# Designing a minibinder against a NADAR family protein

The target is a NADAR family protein from Gammaproteobacteria.

Target sequence: MFRNHDPDAVLVSRADPADPLASYSKHAFHLDGEAWPSVEHYYQASKFDDPAIRDEVRNAPHPATAAKIARRRRRQVRKDWDDLKEVYMTRATYTKCRTHADVADTLIATGGKTIIETSQYDYYWGCGRDTRGRNVYGRVLTNVRNRLREKAAEP

Starting binder sequence: GFDLDVDFSFLRNLTEAQLRDLVQDFADQFRDFLRNLGDFIRINLRDIIEIFRRTGNRELFREYMRELLREIIFAIRDFIIEFFQQHQQ

Predicted complex (target, then binder):
């Protein structure tokens, strides 16, 4: 019923800014005409249509602060966000990897291994306590890994 | 047991504004946690019921329900620990 992680899996902590594969890592990039301090800033700002709220999130001094601002403005989150959130996370993660070769190299070095986000209580992005979570962040990283390999194989 | 291995002494030094911010941040993060806990419960309860429907094994059903309850309790404990550890720093 309850089970441990695959022992050969690559483990990633999405909220650890020291993990280069985290959405909280301090790897800045440009996307949608703006500079973003991290994937997390982009992700959290993308929840909002209101440009003032988007700017408030983008200008947060840290990814954790961006997330905190977004949580406090939950009533202004766009109604279709649940349908879009994986796409926005994927776009930002891919752009980060295209911008930062060391991050791209780290992700490619995971080979063909399963990638698992290890949050104990996040059942959407992570695996949760019993490894039964959806691990959507692991899927994002896997899809970006595949995309980077396809790009590298182009003539 | 249910043990909160966190040093709470920093709470004594909070200003009124810091206390209000901490309590609001707890409430906001706990809301997200409860949504995730609900998903965990839904998935695992469905599995437990399907196993019972297939096997009719009452003792196994009770054991899995106890495991689910235990995991819920520990998930709540772990959330509280992580929240306050983050706010110590």
């Amino acid at each position: 019923m309850f089970r441990n992680h695959d022992p050969d899996a690559v483990l990633v902590s999405r909220a650890d800014p020291a993990d280069p594969l985290a959405s909280y890592s301090k790897h800045a990039f440009h996307l949608d005409g703006e500079a973003w301090p991290s994937v997390e800033h982009y992700y959290q700002a993308s929840k909002f249509d209101d440009p003032a709220i988007r700017d408030e999130v983008r200008n947060a001094p840290h990814p954790a602060t961006a997330a905190k601002i977004a949580r406090r403005r939950r009533r202004q989150v766009r109604k279709d966000w649940d349908d879009l959130k994986e796409v926005y996370m994927t776009r930002a993660t891919y752009t980060k990897c295209r911008t930062h070769a060391d991050v791209a190299d780290t992700l490619i070095a995971t080979g063909g291994k399963t990638i698992i986000e290890t949050s104990q209580y996040d059942y959407y992005w992570g695996c949760g306590r019993d490894t039964r979570g959806r691990n959507v962040y692991g899927r994002v990283l896997t899809n970006v890994r595949n995309r980077l390999r396809e790009k590298a194989a182009e003539p | 047991g249910f043990d909160l291995d966190v040093d709470f002494s920093f709470l004594r030094n909070l200003t009124e504004a810091q206390l209000r911010d901490l309590v609001q941040d707890f409430a906001d993060q706990f809301r997200d946690f409860l949504r995730n806990l609900g998903d965990f419960i839904r998935i695992n309860l469905r599995d437990i019921i399907e196993i019972f429907r297939r096997t009719g094994n009452r003792e196994l059903f009770r054991e899995y329900m106890r495991e689910l309850l235990r995991e819920i309790i520990f998930a709540i404990r772990d959330f509280i620990i992580e929240f306050f550890q983050q706010h110590q720093q």

Every structure here is predicted, and every effect reflects a computed score for the interface, not a measurement.

## Around the target's helical lysine and arginines

Binder Arg31, on helix 2, lies against target Arg74, bringing two positive charges together. What does Arg31→Ile do?

The mutation is predicted to weaken binding, so the starting sequence remains the working design. The mutant cannot be placed reliably on the target, and contacts therefore do not explain why removing an apparent repulsion fails to help.

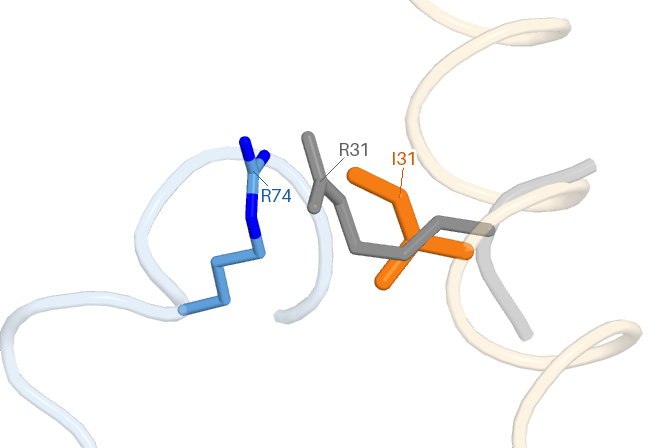
Arg31→Ile beside target Arg74, with the old side chain in gray, the new one in orange and the target in blue. Each close-up shows one of several predicted models, with close polar atoms joined by dashes; the text follows the consensus of the predictions, so the two can differ.

Binder Asp25 touches target Lys68 and forms a salt bridge with Arg71, while binder Asp28 touches target Arg71 and pairs with Arg72 and Arg74. Farther along helix 2, Asp47 pairs with target Arg132. How does Asp25→Leu/Asp28→Asn/Asp47→Gly fare?

It scores below the working design and yields no dependable complex. Stripping acids from a face that meets so much positive charge is a likely cause, though no single mutation can be blamed.

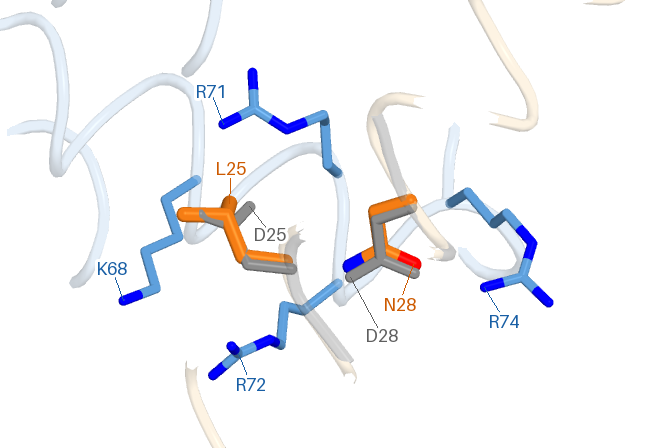
Asp28→Asn and Asp25→Leu, laid onto the earlier design's pose, with target Lys68, Arg71, Arg72 and Arg74.

Binder Gln24 rests against target Arg72. On binder helix 3, Glu71 touches target Phe2 and pairs with target Arg129, and Phe79 meets target Tyr121. What follows from Gln24→Ile/Glu71→Asp/Phe79→Trp?

Together they are predicted to impair binding, and the binder's position becomes uncertain. The shorter acid might struggle to reach target Arg129, but either of the other mutations could matter as much.

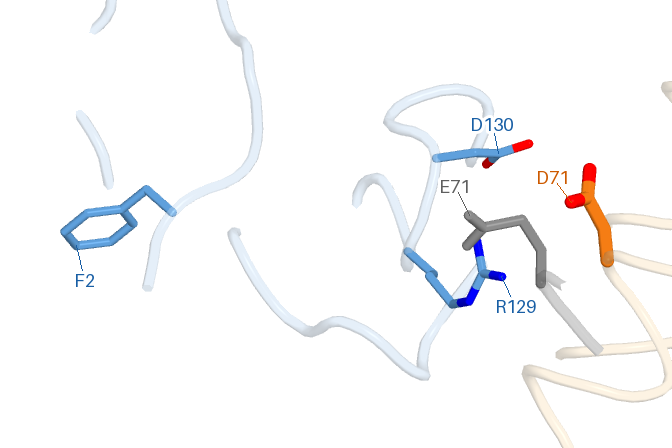
Glu71→Asp with target Phe2, Arg129 and Asp130.

Binder Gln29, Arg31 and Phe79 contact target Arg71, Arg74 and Tyr121, respectively. Where does Gln29→Asp/Arg31→Lys/Phe79→Arg land?

This design scores below the working design, which is still the starting sequence. There is no trustworthy geometry to inspect. Trading an aromatic ring for a charge beside target Tyr121 may be costly, but that change is not isolated.

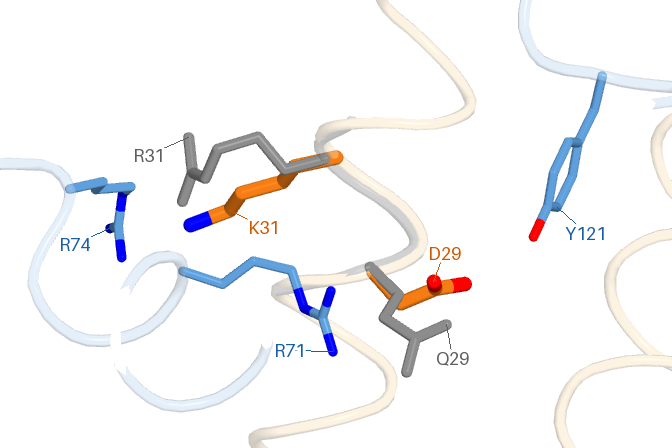
Arg31→Lys and Gln29→Asp, superimposed on the earlier design's pose, with target Arg71, Arg74 and Tyr121.

## Around target Tyr121, Arg129 and Arg132

Binder Ile43, on helix 2, only grazes target Arg132. What is the effect of Ile43→Asn?

It is predicted to strengthen binding and joins the working design. Asn43 settles against target Arg132 and makes a backbone hydrogen bond with it. Elsewhere, binder Asn36 and Asp39 gain contact with target Tyr123, and binder Ala75 with target Arg129. A neutral amide probably suits this polar loop because it offers hydrogen bonds that an isoleucine side chain cannot.

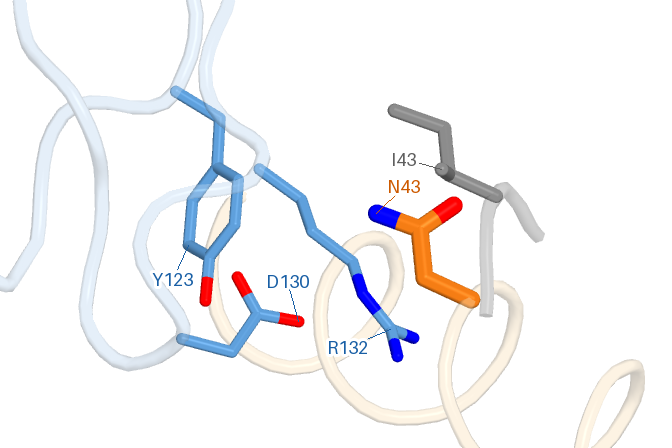
Ile43→Asn with target Tyr123, Asp130 and Arg132.

On binder helix 3, Phe74 brushes target Arg129, Ala75 sits against it and Asp78 forms a salt bridge with it. How does Phe74→Arg/Ala75→Gln/Asp78→Glu compare?

It scores below the working design, with no reliable bound arrangement. The added arginine might repel target Arg129, or the longer side chains at 75 and 78 might crowd it; these possibilities cannot be separated.

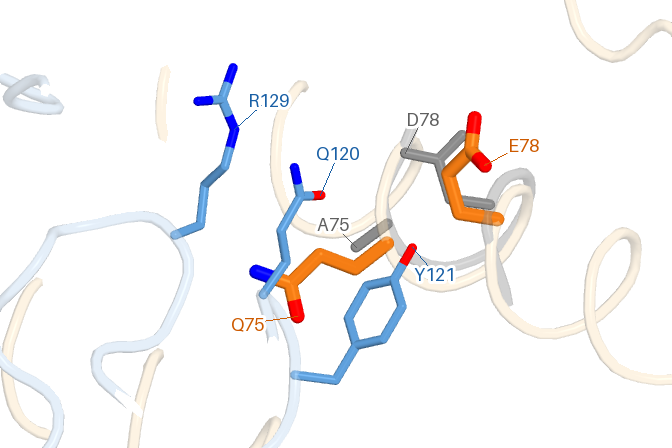
Ala75→Gln and Asp78→Glu with target Gln120, Tyr121 and Arg129.

In the working design, binder Phe79 makes only glancing contact with target Tyr121. What happens with Phe79→Trp alone?

The mutation is predicted to weaken binding greatly and is not kept. The larger ring may be hard to accommodate in this sequence, but the modelled complex is too uncertain to show a cause.

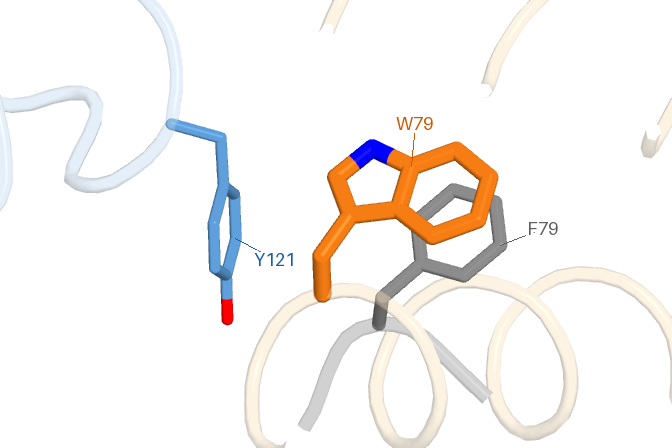
Phe79→Trp with target Tyr121.

Binder Asn36 hydrogen-bonds to the backbone of target Tyr121 and nestles against both Tyr121 and Tyr123. Binder Asp25 engages target Lys68 and Arg71, while binder Glu82 just reaches target Tyr121. What comes of Asp25→Thr/Asn36→Lys/Glu82→Gln?

The design scores far below the working design and has no convincing placement. Removing two acids and adding a lysine plausibly suits this arginine-rich surface poorly, and the hydrogen bond from position 36 may also be lost. Each mutation's share is unknown.

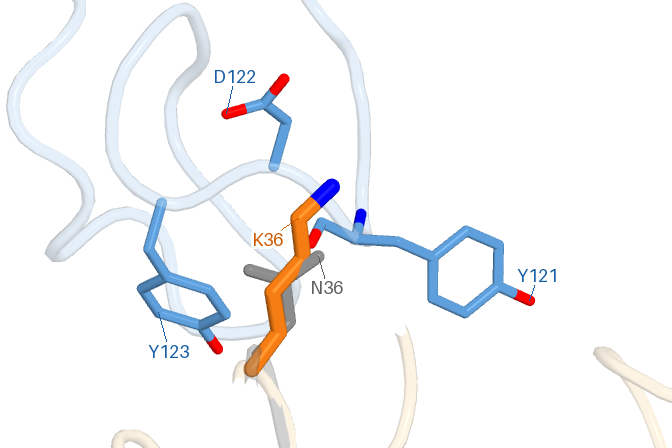
Asn36→Lys, laid onto the earlier design's pose, with target Tyr121, Asp122 and Tyr123.

## From target Arg71 to the loop tyrosines

Binder Gln29 leans on target Arg71. Does Gln29→Met change the prediction?

It scores about level with the working design, which stays as it is. Met29 makes the same contact, suggesting that either long, uncharged side chain can lie along the arginine.

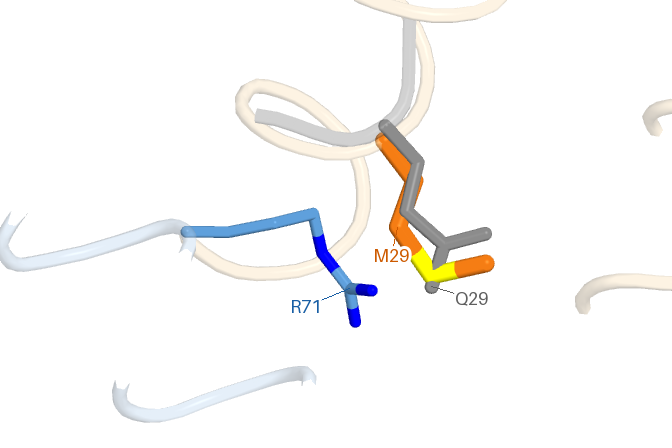
Gln29→Met with target Arg71.

Binder Asp39, on helix 2, lies against target Tyr123, while binder Gln29 meets target Arg71 and binder Phe79 skims target Tyr121. How does Gln29→Met/Asp39→Ile/Phe79→Trp perform?

The combination is predicted to improve binding greatly, and all three mutations enter the working design. Met29 and Ile39 keep their predecessors' partners, while Trp79 presses against target Tyr121 and makes a backbone hydrogen bond with it. New hydrogen bonds also link binder Asn36 to the backbone of target Tyr123, and binder Asn43 to target Asp130.

Isoleucine is plausibly a better neighbor for a tyrosine ring than aspartate, but it is never tested alone. Since Met29 by itself changes little and Trp79 by itself scores far lower, the effects seem to depend on one another.

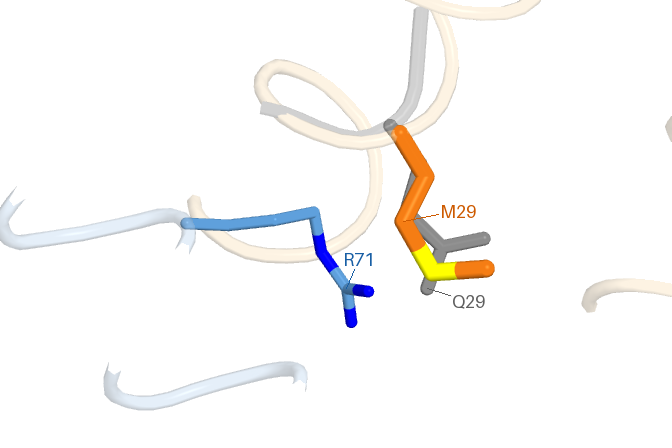
Gln29→Met, one of the three mutations, with target Arg71.

## Between the target's N terminus and Asp130

Binder Asn44, on helix 2, touches target Phe2 and hydrogen-bonds to target Asp130. What does Asn44→Asp bring?

It is predicted to impair binding and is set aside. Asp44 forms a salt bridge with target Arg132 but gives up both earlier contacts, and binder Phe40 and Glu71 also lose touch with target Phe2. The new ion pair apparently cannot repay the lost packing, and target Asp130 may repel the added charge.

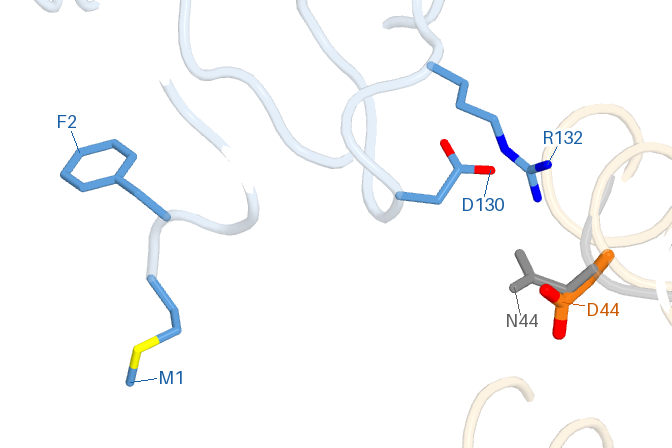
Asn44→Asp with target Met1, Phe2, Asp130 and Arg132.

Asn44→Gln lengthens the binder side chain that meets target Phe2 and Asp130 while keeping its amide. Where does this design stand?

Predicted binding is essentially unchanged, so the working design keeps Asn44. Gln44 reaches target Met1 as well as Phe2 but drops the hydrogen bond. Binder Ala75 and Asp78 lose their contacts with target Arg129, and binder Trp79 no longer rests on target Tyr121. Gains and losses may roughly cancel.

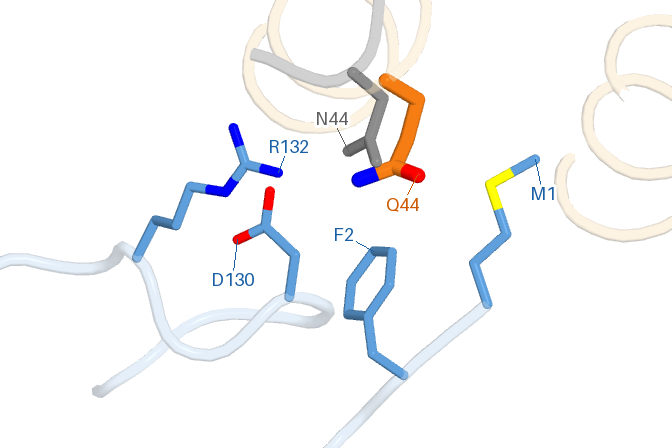
Asn44→Gln with target Met1, Phe2, Asp130 and Arg132.

Binder Asn43 hydrogen-bonds to target Asp130 and lies against target Arg132, with which it shares a backbone hydrogen bond. How does Asn43→Asp fare?

It scores far below the working design, and no dependable complex emerges. Although similar in shape to asparagine, a charged aspartate side chain cannot donate a hydrogen bond and would probably repel target Asp130. Taken with the earlier isoleucine, this suggests that position 43 is best polar but neutral.

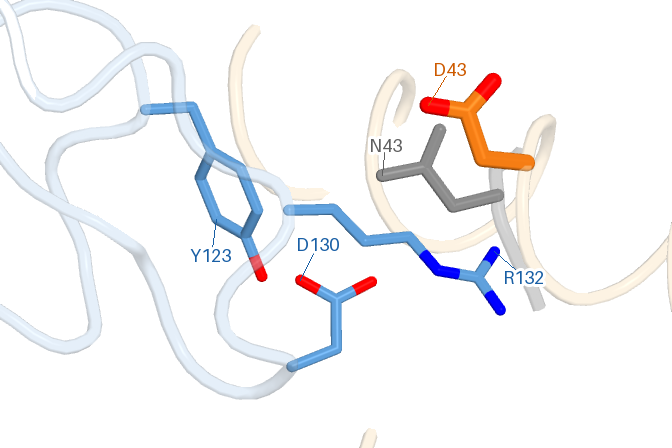
Asn43→Asp with target Tyr123, Asp130 and Arg132.

Asn44→Leu replaces the binder amide that contacts target Phe2 and Asp130 with a hydrocarbon. What is the result?

This design scores above the working design and takes its place. Leu44 fits against target Met1 and Phe2, although the hydrogen bond is gone, as is the salt bridge from binder Glu71 to target Arg129. Glutamine reaches the same two residues without a net gain, so leucine's nonpolar character is the likely advantage.

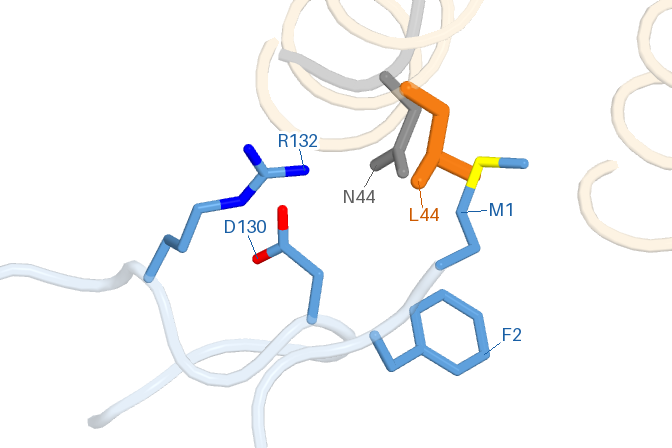
Asn44→Leu with target Met1, Phe2, Asp130 and Arg132.

Binder Phe40, a helical turn away, sits among target Phe2, Tyr123, Arg129 and Asp130. What does Phe40→Thr do?

The mutation is predicted to weaken binding sharply, so Phe40 stays. Thr40 makes only faint contact with target Tyr123 and Asp130, and binder Asn36 parts from target Asp122. Binder Glu67 gains contact with target Met1 and binder Glu71 pairs again with target Arg129, but these apparently cannot replace a large ring that spans several parts of the site.

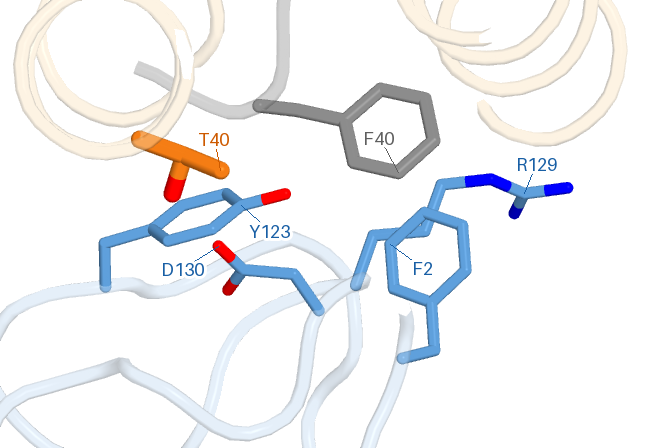
Phe40→Thr with target Phe2, Tyr123, Arg129 and Asp130.

## The whole interface

The best design overall carries Gln29→Met/Asp39→Ile/Ile43→Asn/Asn44→Leu/Phe79→Trp. It scores far above the starting design, and its interface is predicted with confidence.

Final binder sequence: GFDLDVDFSFLRNLTEAQLRDLVQDFADMFRDFLRNLGIFIRNLLRDIIEIFRRTGNRELFREYMRELLREIIFAIRDWIIEFFQQHQQ

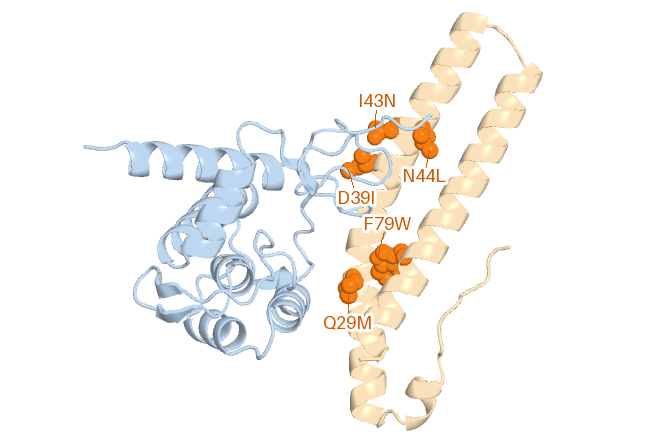
The final complex, with the target in pale blue, the binder in pale orange and the side chains that differ from the start as orange spheres.

The predictions favor a nonpolar center on binder helix 2: a large ring at position 40, and leucine at 44 against target Met1 and Phe2. Beside it they favor neutral amides, with binder Asn43 bonding to target Asp130 and, on less direct evidence, binder Asn36 bonding to the backbone of target Tyr121 and Tyr123. Binder Met29, Ile39 and Trp79, facing target Arg71, Tyr123 and Tyr121 respectively, are supported only as a set.

Around this center, the favored design keeps acids opposite positive charges: binder Asp21, Asp25 and Asp28 by target Lys68, Arg71 and Arg72, binder Asp47 by target Arg132, and binder Asp78 by target Arg129. None of these acids is tested singly.

The predictions argue against removing several of those acids at once, placing aspartate at binder position 43 or 44 near target Asp130, shrinking binder Phe40, replacing binder Arg31 with isoleucine, or adding Trp79 on its own.